# Tuning a minibinder for N(6)-L-threonylcarbamoyladenine synthase

How can a small helical protein cover a surface that mixes oily side chains with lysine and arginine? This largely helical site on N(6)-L-threonylcarbamoyladenine synthase poses that problem: burying hydrocarbon is favorable, but burying an unpartnered charge is costly. All structures and binding effects here are computed, not measured.

Target sequence: MSLILHIDTATSVGSVCLSKDGQVLQTLVNDKQQDHAASMVLFVKDIMQQQGIAPADLDAIAVSAGPGSYTGLRVGVATAKGLCYTWEKPLIAVSTLQMMAQGILSRTQDVNALYCPMLDARRMEVYTAMYDASLNTTIAPHALILTPEAFAEQIAKHKIYFFGNGSDKWQQLMLPSDNAVFVTYTLNAADMVPLATAAFARKAFEDVAYFSPFYLKPFHSTMKK

Starting binder, 83 residues: MESSRRRREVKRDINEIVEELEEKVKATKNPQVRKFLFVLANTFMEAQEDPEEFDEELEKALIELIKSLIEFFSDFDWEDDSS

Backbone model:
Amino acid sequence: MSLILHIDTATSVGSVCLSKDGQVLQTLVNDKQQDHAASMVLFVKDIMQQQGIAPADLDAIAVSAGPGSYTGLRVGVATAKGLCYTWEKPLIAVSTLQMMAQGILSRTQDVNALYCPMLDARRMEVYTAMYDASLNTTIAPHALILTPEAFAEQIAKHKIYFFGNGSDKWQQLMLPSDNAVFVTYTLNAADMVPLATAAFARKAFEDVAYFSPFYLKPFHSTMKK
Amino acid sequence: MESSRRRREVKRDINEIVEELEEKVKATKNPQVRKFLFVLANTFMEAQEDPEEFDEELEKALIELIKSLIEFFSDFDWEDDSS
Repeated sequence: MSLILHIDTATSVGSVCLSKDGQVLQTLVNDKQQDHAASMVLFVKDIMQQQGIAPADLDAIAVSAGPGSYTGLRVGVATAKGLCYTWEKPLIAVSTLQMMAQGILSRTQDVNALYCPMLDARRMEVYTAMYDASLNTTIAPHALILTPEAFAEQIAKHKIYFFGNGSDKWQQLMLPSDNAVFVTYTLNAADMVPLATAAFARKAFEDVAYFSPFYLKPFHSTMKK
Repeated sequence: MESSRRRREVKRDINEIVEELEEKVKATKNPQVRKFLFVLANTFMEAQEDPEEFDEELEKALIELIKSLIEFFSDFDWEDDSS
């Protein structure tokens, strides 16, 4: 039994999702260009009012914890921490990259492929990781400078789904391969629901007072001080 | 350096920001507002520890979050505990 509120502001598209026992009840998406991270708490208000739930009914709050937009992550995590602290509810952190992989895996159901989410980190860089069909990490989250030969060893051996707002520039750069499958993906808080539900069952909660987003800095940024 | 002075002028004292918020929500006796102000103060303190990333865009976004949360607690009765 779990009633979980999910918040994602890691990119320019923000969303809030309410789930019960691992099933999505409602998702609200803010796809307008401006201020969507700051307005996510108003979406929380709307979803709770429309579903007729009070703060006491919630079992946990889950947040997409990064990597992603620095400003978006700061605002989204602060919202989730504030609600957890105010309502005395546990906080669940979900990797943004793993959420993206969960979303694509749920749609493809391809158990023999790898899943490579890519978030734009400007210039020719991305935040990326690689997951198998059980969402185990096969390449840890990192900032990557894209080259035509990136992931060549993995592509030679595996079918790989590439997706996310960083994947278009990768597609234009990479050497062609029948093993590389590009799919369209827009971040959605509903895609963290299986991960957050599993974390709730394991009681894998963050310390609300000390939790911070997963900040990855682009390679280019760390070299220019 | 000129940018260093401007950054100090843009970075508000956390206490000044908290005092402004308290004035706007002073009519509410809701303990949740006090917990909320604590989280906001910590958010500003944490952001200021990374001065390269604490810029005008982030400050504006955090101020808009504060306004949204004030509206959230002011316009919605979350604690009608009649039972």

Each candidate mutates the working design, the best so far, and is compared with it. Residues belong to the binder unless marked as the target's.

## T28->E and S68->P

Problem: Loop residue T28 has no lasting target contact, while S68 in helix 3 hydrogen-bonds to the backbone of target A38. Are T28->E and S68->P predicted to be beneficial, detrimental or neutral?

Solution: Beneficial, and this becomes the working design. P68 packs against target A38 and V41, and D50 gains a hydrogen bond to target Y70, though E71 leaves target L42. E28 makes no lasting contact, so proline's nonpolar ring is the likelier contributor.

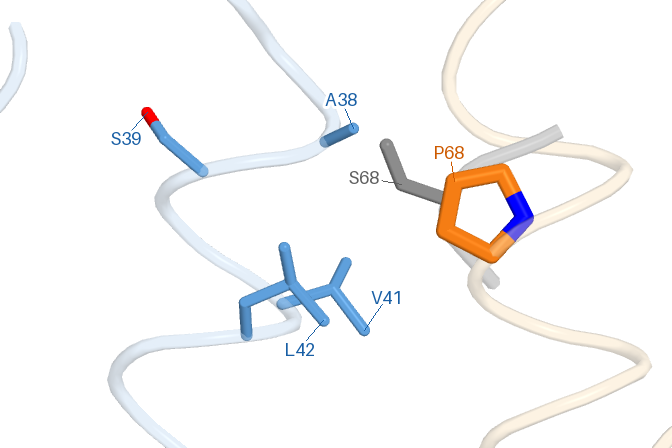
S68->P near target A38, V41 and L42, with the old side chain gray, the new one orange and the target blue. Dashes in these pictures mark polar contacts in a single prediction; only those that persist from model to model count as bonds in the text.

## T43->M and E64->W

Problem: T43 in helix 2 grazes target A78, and E64 in helix 3 grazes target A38. Is the predicted effect of T43->M and E64->W on affinity positive, negative or null?

Solution: Strongly negative, with no reliable docking arrangement. Either larger side chain may crowd the interface.

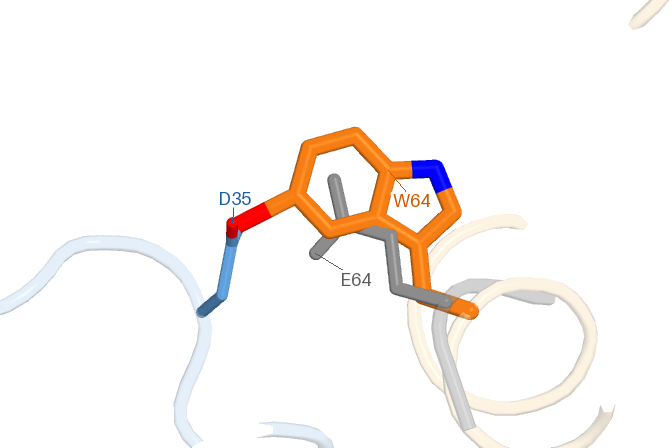
E64->W near target D35.

## E53->D and E57->L

Problem: Loop residue E53 rests against target Y70 and F219, and E57 in helix 3 against target T71. Any predicted benefit from E53->D and E57->L?

Solution: None. The pair is a major liability, and its placement is uncertain. Shortening one acid or removing the other may disturb this partly polar patch.

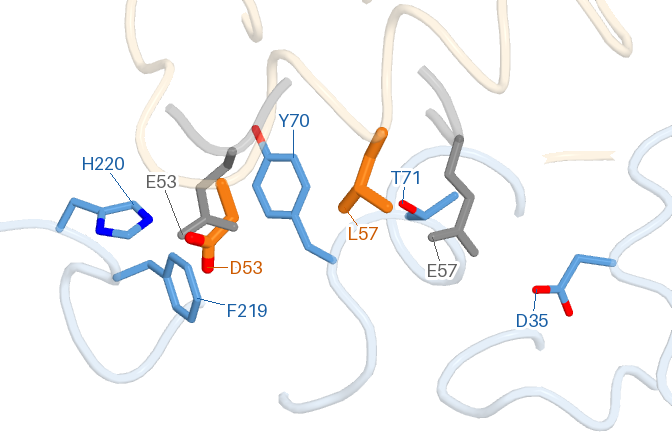
E53->D and E57->L overlaid on the earlier pose, near target Y70, T71 and F219.

## V39->I and A61->M

Problem: V39 in helix 2 lies against target K81, G82 and Y85. A61 in helix 3 brushes target A37, T71 and V75. Which label fits the prediction for V39->I and A61->M: beneficial, detrimental or neutral?

Solution: Highly detrimental, with no dependable pose. Both add bulk where the helices may already fit closely.

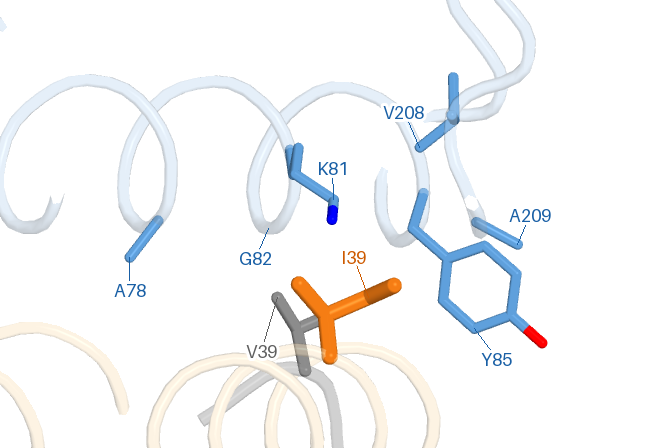
V39->I near target K81, G82 and Y85.

## L62->D, E64->K and P68->R

Problem: In helix 3, L62 contacts target V75, E64 grazes target A38, and P68 covers target A38 and V41. Is the modeled effect of L62->D, E64->K and P68->R positive, negative or null?

Solution: Strongly negative, and the binder cannot be placed confidently. Two nonpolar contact residues become charged, which probably makes them costly to bury.

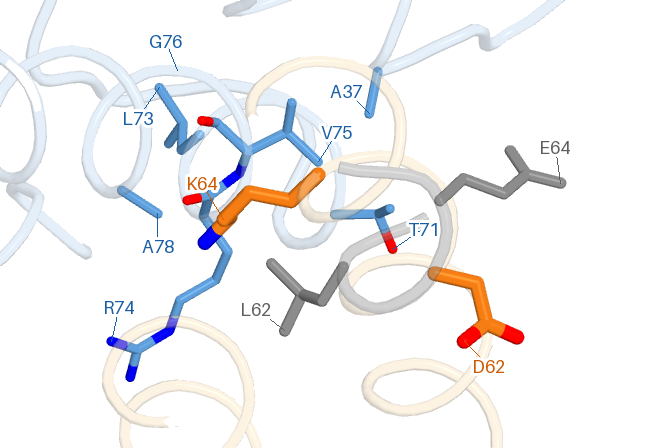
L62->D and E64->K overlaid on the earlier pose, near target A37, R74 and V75.

## L40->G, E57->L and F72->Y

Problem: L40 in helix 2 skims target A78, and E57 contacts target T71. F72 in helix 3 nestles against target V41, V44, K45 and W87. Should we expect any benefit from L40->G, E57->L and F72->Y?

Solution: No, a large predicted loss, without a trustworthy pose. Glycine may loosen the helix, and tyrosine may bury a hydroxyl. E57->L, shared with an earlier losing candidate, is also suspect.

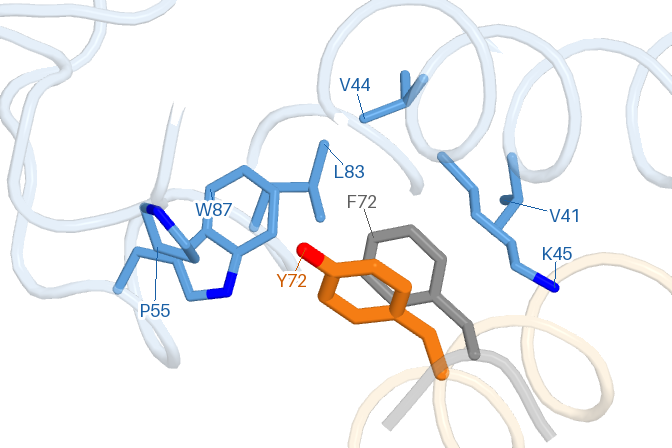
F72->Y near target V41, V44, K45 and W87.

## A47->V

Problem: A47 in helix 2 makes no consistent target contact. Is A47->V predicted to be beneficial, detrimental or neutral?

Solution: Highly beneficial, and it joins the working design. V47 and L62 now pack against target R74, and D50 against target Y70. Valine's extra methyl groups probably fill space beside arginine's hydrocarbon stem: even a charged residue offers nonpolar surface.

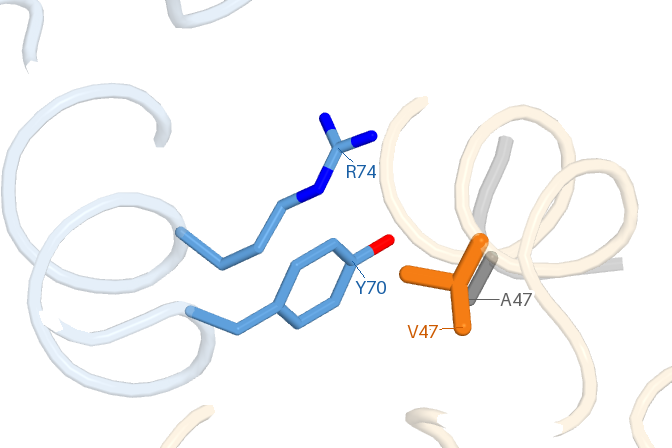
A47->V near target Y70 and R74.

## E53->M and P68->A

Problem: E53 contacts target Y70, and P68 contacts target A38 and V41. Do E53->M and P68->A have a positive, negative or null effect on predicted affinity?

Solution: Negative. M53 keeps its contact, but A68 reaches only target V41. Despite some new contacts elsewhere, L62 loses target R74 and V75, and E64 approaches the like-charged target D35. Losing proline may shift helix 3.

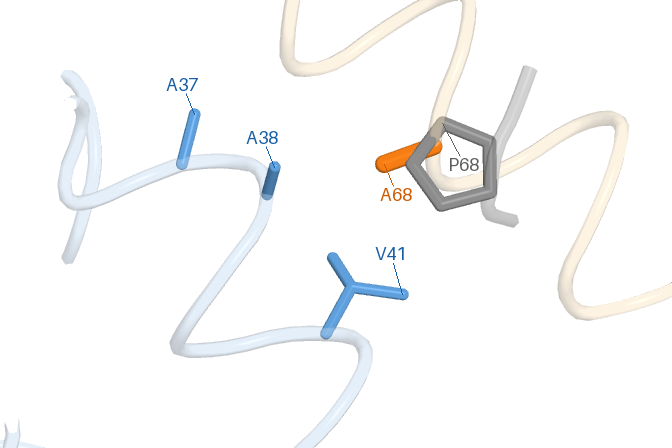
P68->A near target A37, A38 and V41.

## K35->L and W78->F

Problem: K35 in helix 2 lies along target Y85 and T86, and loop residue W78 meets target P55 and W87. Any modeled benefit from K35->L and W78->F?

Solution: None. The candidate fares far worse, with no credible pose. Lysine's reach and charge, or tryptophan's larger ring, could matter.

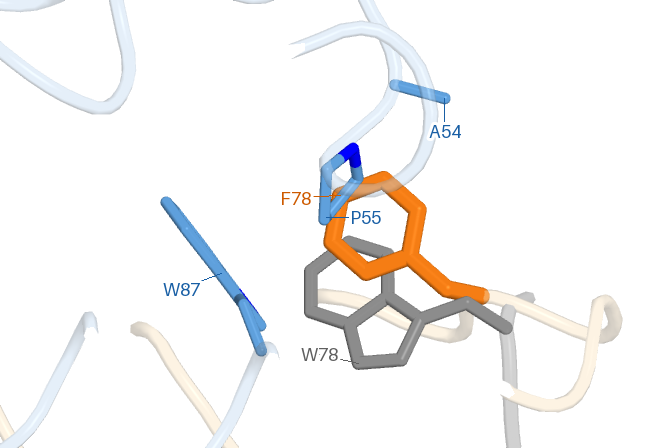
W78->F near target P55 and W87.

## E46->D and W78->E

Problem: E46 in helix 2 forms salt bridges with target R74 and K81 and hydrogen-bonds to target S212. W78 contacts target P55 and W87. Are E46->D and W78->E expected to be beneficial, detrimental or neutral?

Solution: Roughly neutral, so neither is kept. The shorter D46 only grazes those partners, and E78 has no lasting contact. The contacts do not explain this tolerance. W78 appears dispensable, shifting suspicion in the previous candidate toward K35->L.

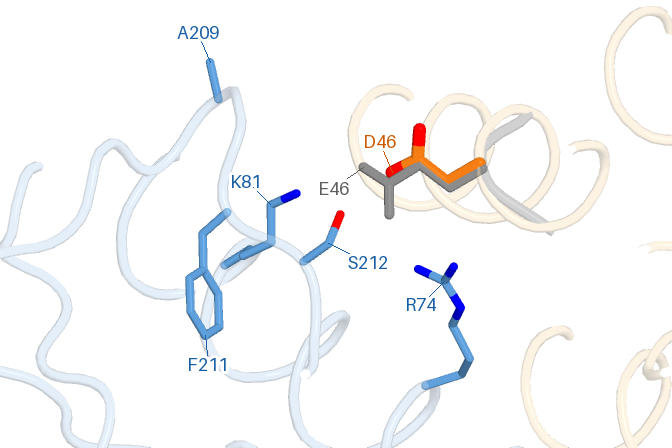
E46->D near target R74, K81 and S212.

## L65->F, F72->H and D75->N

Problem: In helix 3, L65 touches target A37, F72 contacts target V41, V44, K45 and W87, and D75 forms a salt bridge with target K45. Is the computed effect of L65->F, F72->H and D75->N positive, negative or null?

Solution: Strongly negative, leaving the pose in doubt. Crowding at 65, polarity at 72 or the lost charge at 75 could each be responsible.

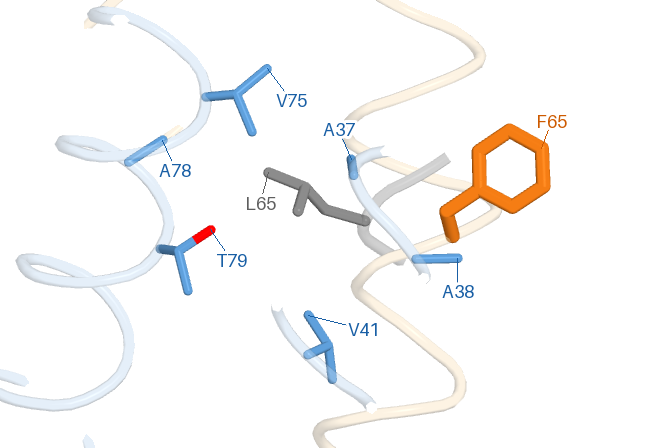
L65->F overlaid on the earlier pose, near target A37, V41 and V75.

## T43->I, D50->Q and P68->I

Problem: T43 brushes target R74 and A78, loop residue D50 hydrogen-bonds to target Y70, and P68 contacts target A38 and V41. Any predicted benefit from T43->I, D50->Q and P68->I?

Solution: None, and the penalty is large. I43 packs against target A78, I68 adds target L42, and E53 bonds to target Y70 and R74. But Q50 lets go of the target, V39 and E46 lose their hold on target K81, and L62 leaves target R74. The new contacts apparently fail to replace the old.

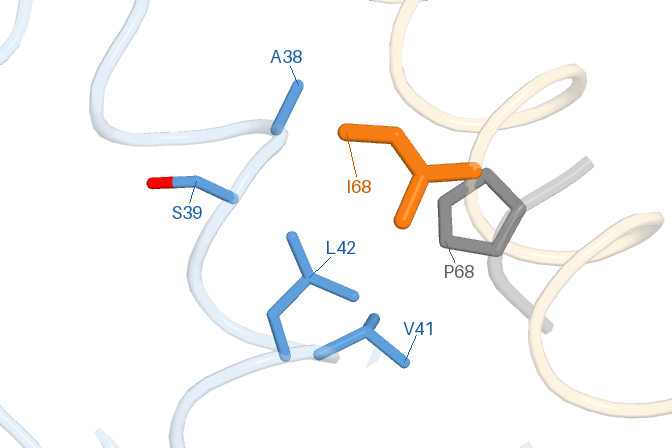
P68->I near target A38, V41 and L42.

## E64->S, D75->E and F76->L

Problem: E64 grazes target A38, D75 pairs with target K45, and loop residue F76 skims target M48, Q49, I53 and P55. Are E64->S, D75->E and F76->L beneficial, detrimental or neutral in the model?

Solution: Beneficial, and all three enter the working design. S64 remains peripheral. E75 keeps the salt bridge and hydrogen-bonds to target Q49, while L76 settles against target P55 and W87. T43 gains packing on target A78, though F72 loses target V41 and V44, and W78 loses target P55. Glutamate's reach and leucine's fit may both help.

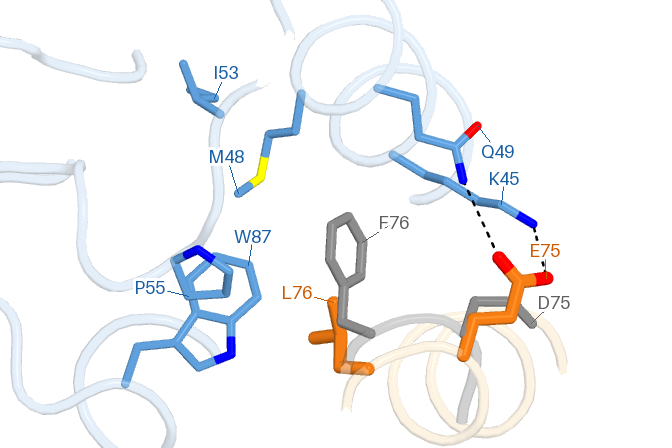
F76->L and D75->E near target K45, Q49, P55 and W87.

## D77->S

Problem: Loop residue D77 has no persistent target contact. Is the predicted effect of D77->S positive, negative or null?

Solution: Essentially null, so D77 stays. Serine makes no lasting contact either, suggesting that this position faces solvent.

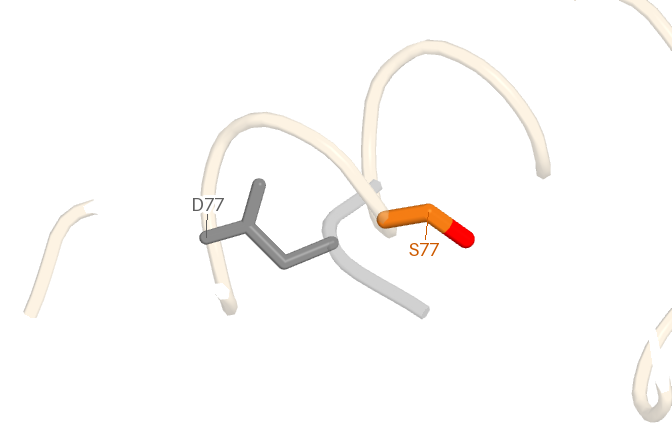
D77->S, with no target residue close enough to draw.

## L37->I, E53->N and F73->L

Problem: L37 in helix 2 lacks a regular target partner, E53 contacts target Y70, and F73 in helix 3 spans target L83, T86 and W87. Any expected benefit from L37->I, E53->N and F73->L?

Solution: No clear benefit or harm, so none is kept. I37 stays clear of the target, N53 retains target Y70, and L73 keeps only target W87. Neither the charge at 53 nor the ring at 73 seems essential.

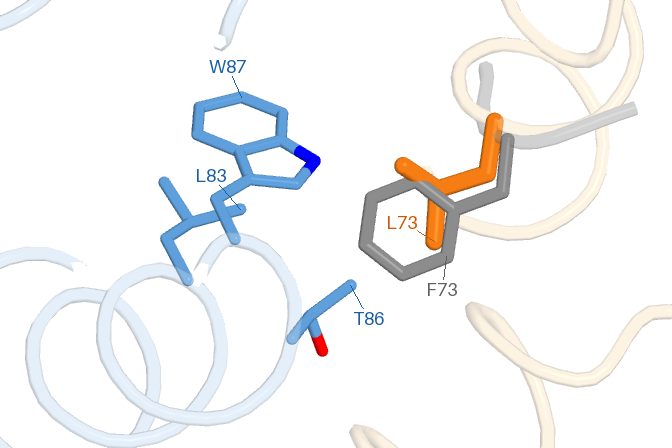
F73->L near target L83, T86 and W87.

## What the predictions favor

The best design carries T28->E, A47->V, E64->S, S68->P, D75->E and F76->L. It is predicted to bind far better than the start, with a confidently modeled interface.

Final sequence: MESSRRRREVKRDINEIVEELEEKVKAEKNPQVRKFLFVLANTFMEVQEDPEEFDEELEKALISLIKPLIEFFSELDWEDDSS

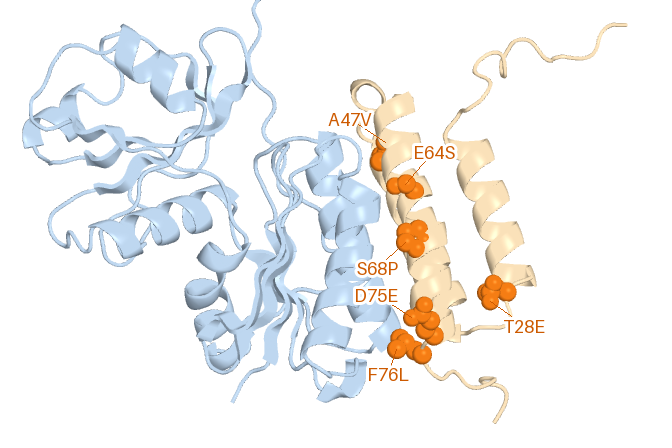
The final complex, with the target pale blue, the binder pale orange and the changed side chains as orange spheres.

The predictions favor compact nonpolar side chains along both contact helices: V39 against target G82 and Y85, V47 and L62 against target R74, and L65 and P68 against target V41. F72, F73 and L76 gather around target W87. Only valine at 47 shows its benefit in isolation; other preferences are inferred from contacts and combined mutations.

Polar partners complete the fit: D50 for target Y70, E75 for target K45 and Q49, and K35 for target E88. E46 pairs with target R74 and K81, although aspartate appears tolerable there. Positions 77 and 78 seem permissive.

The modeled losses caution against extra bulk at 39, 43, 61, 64 and 65, charge at 62, leucine at 35 or 57, a more polar ring at 72, and replacing D50 or P68.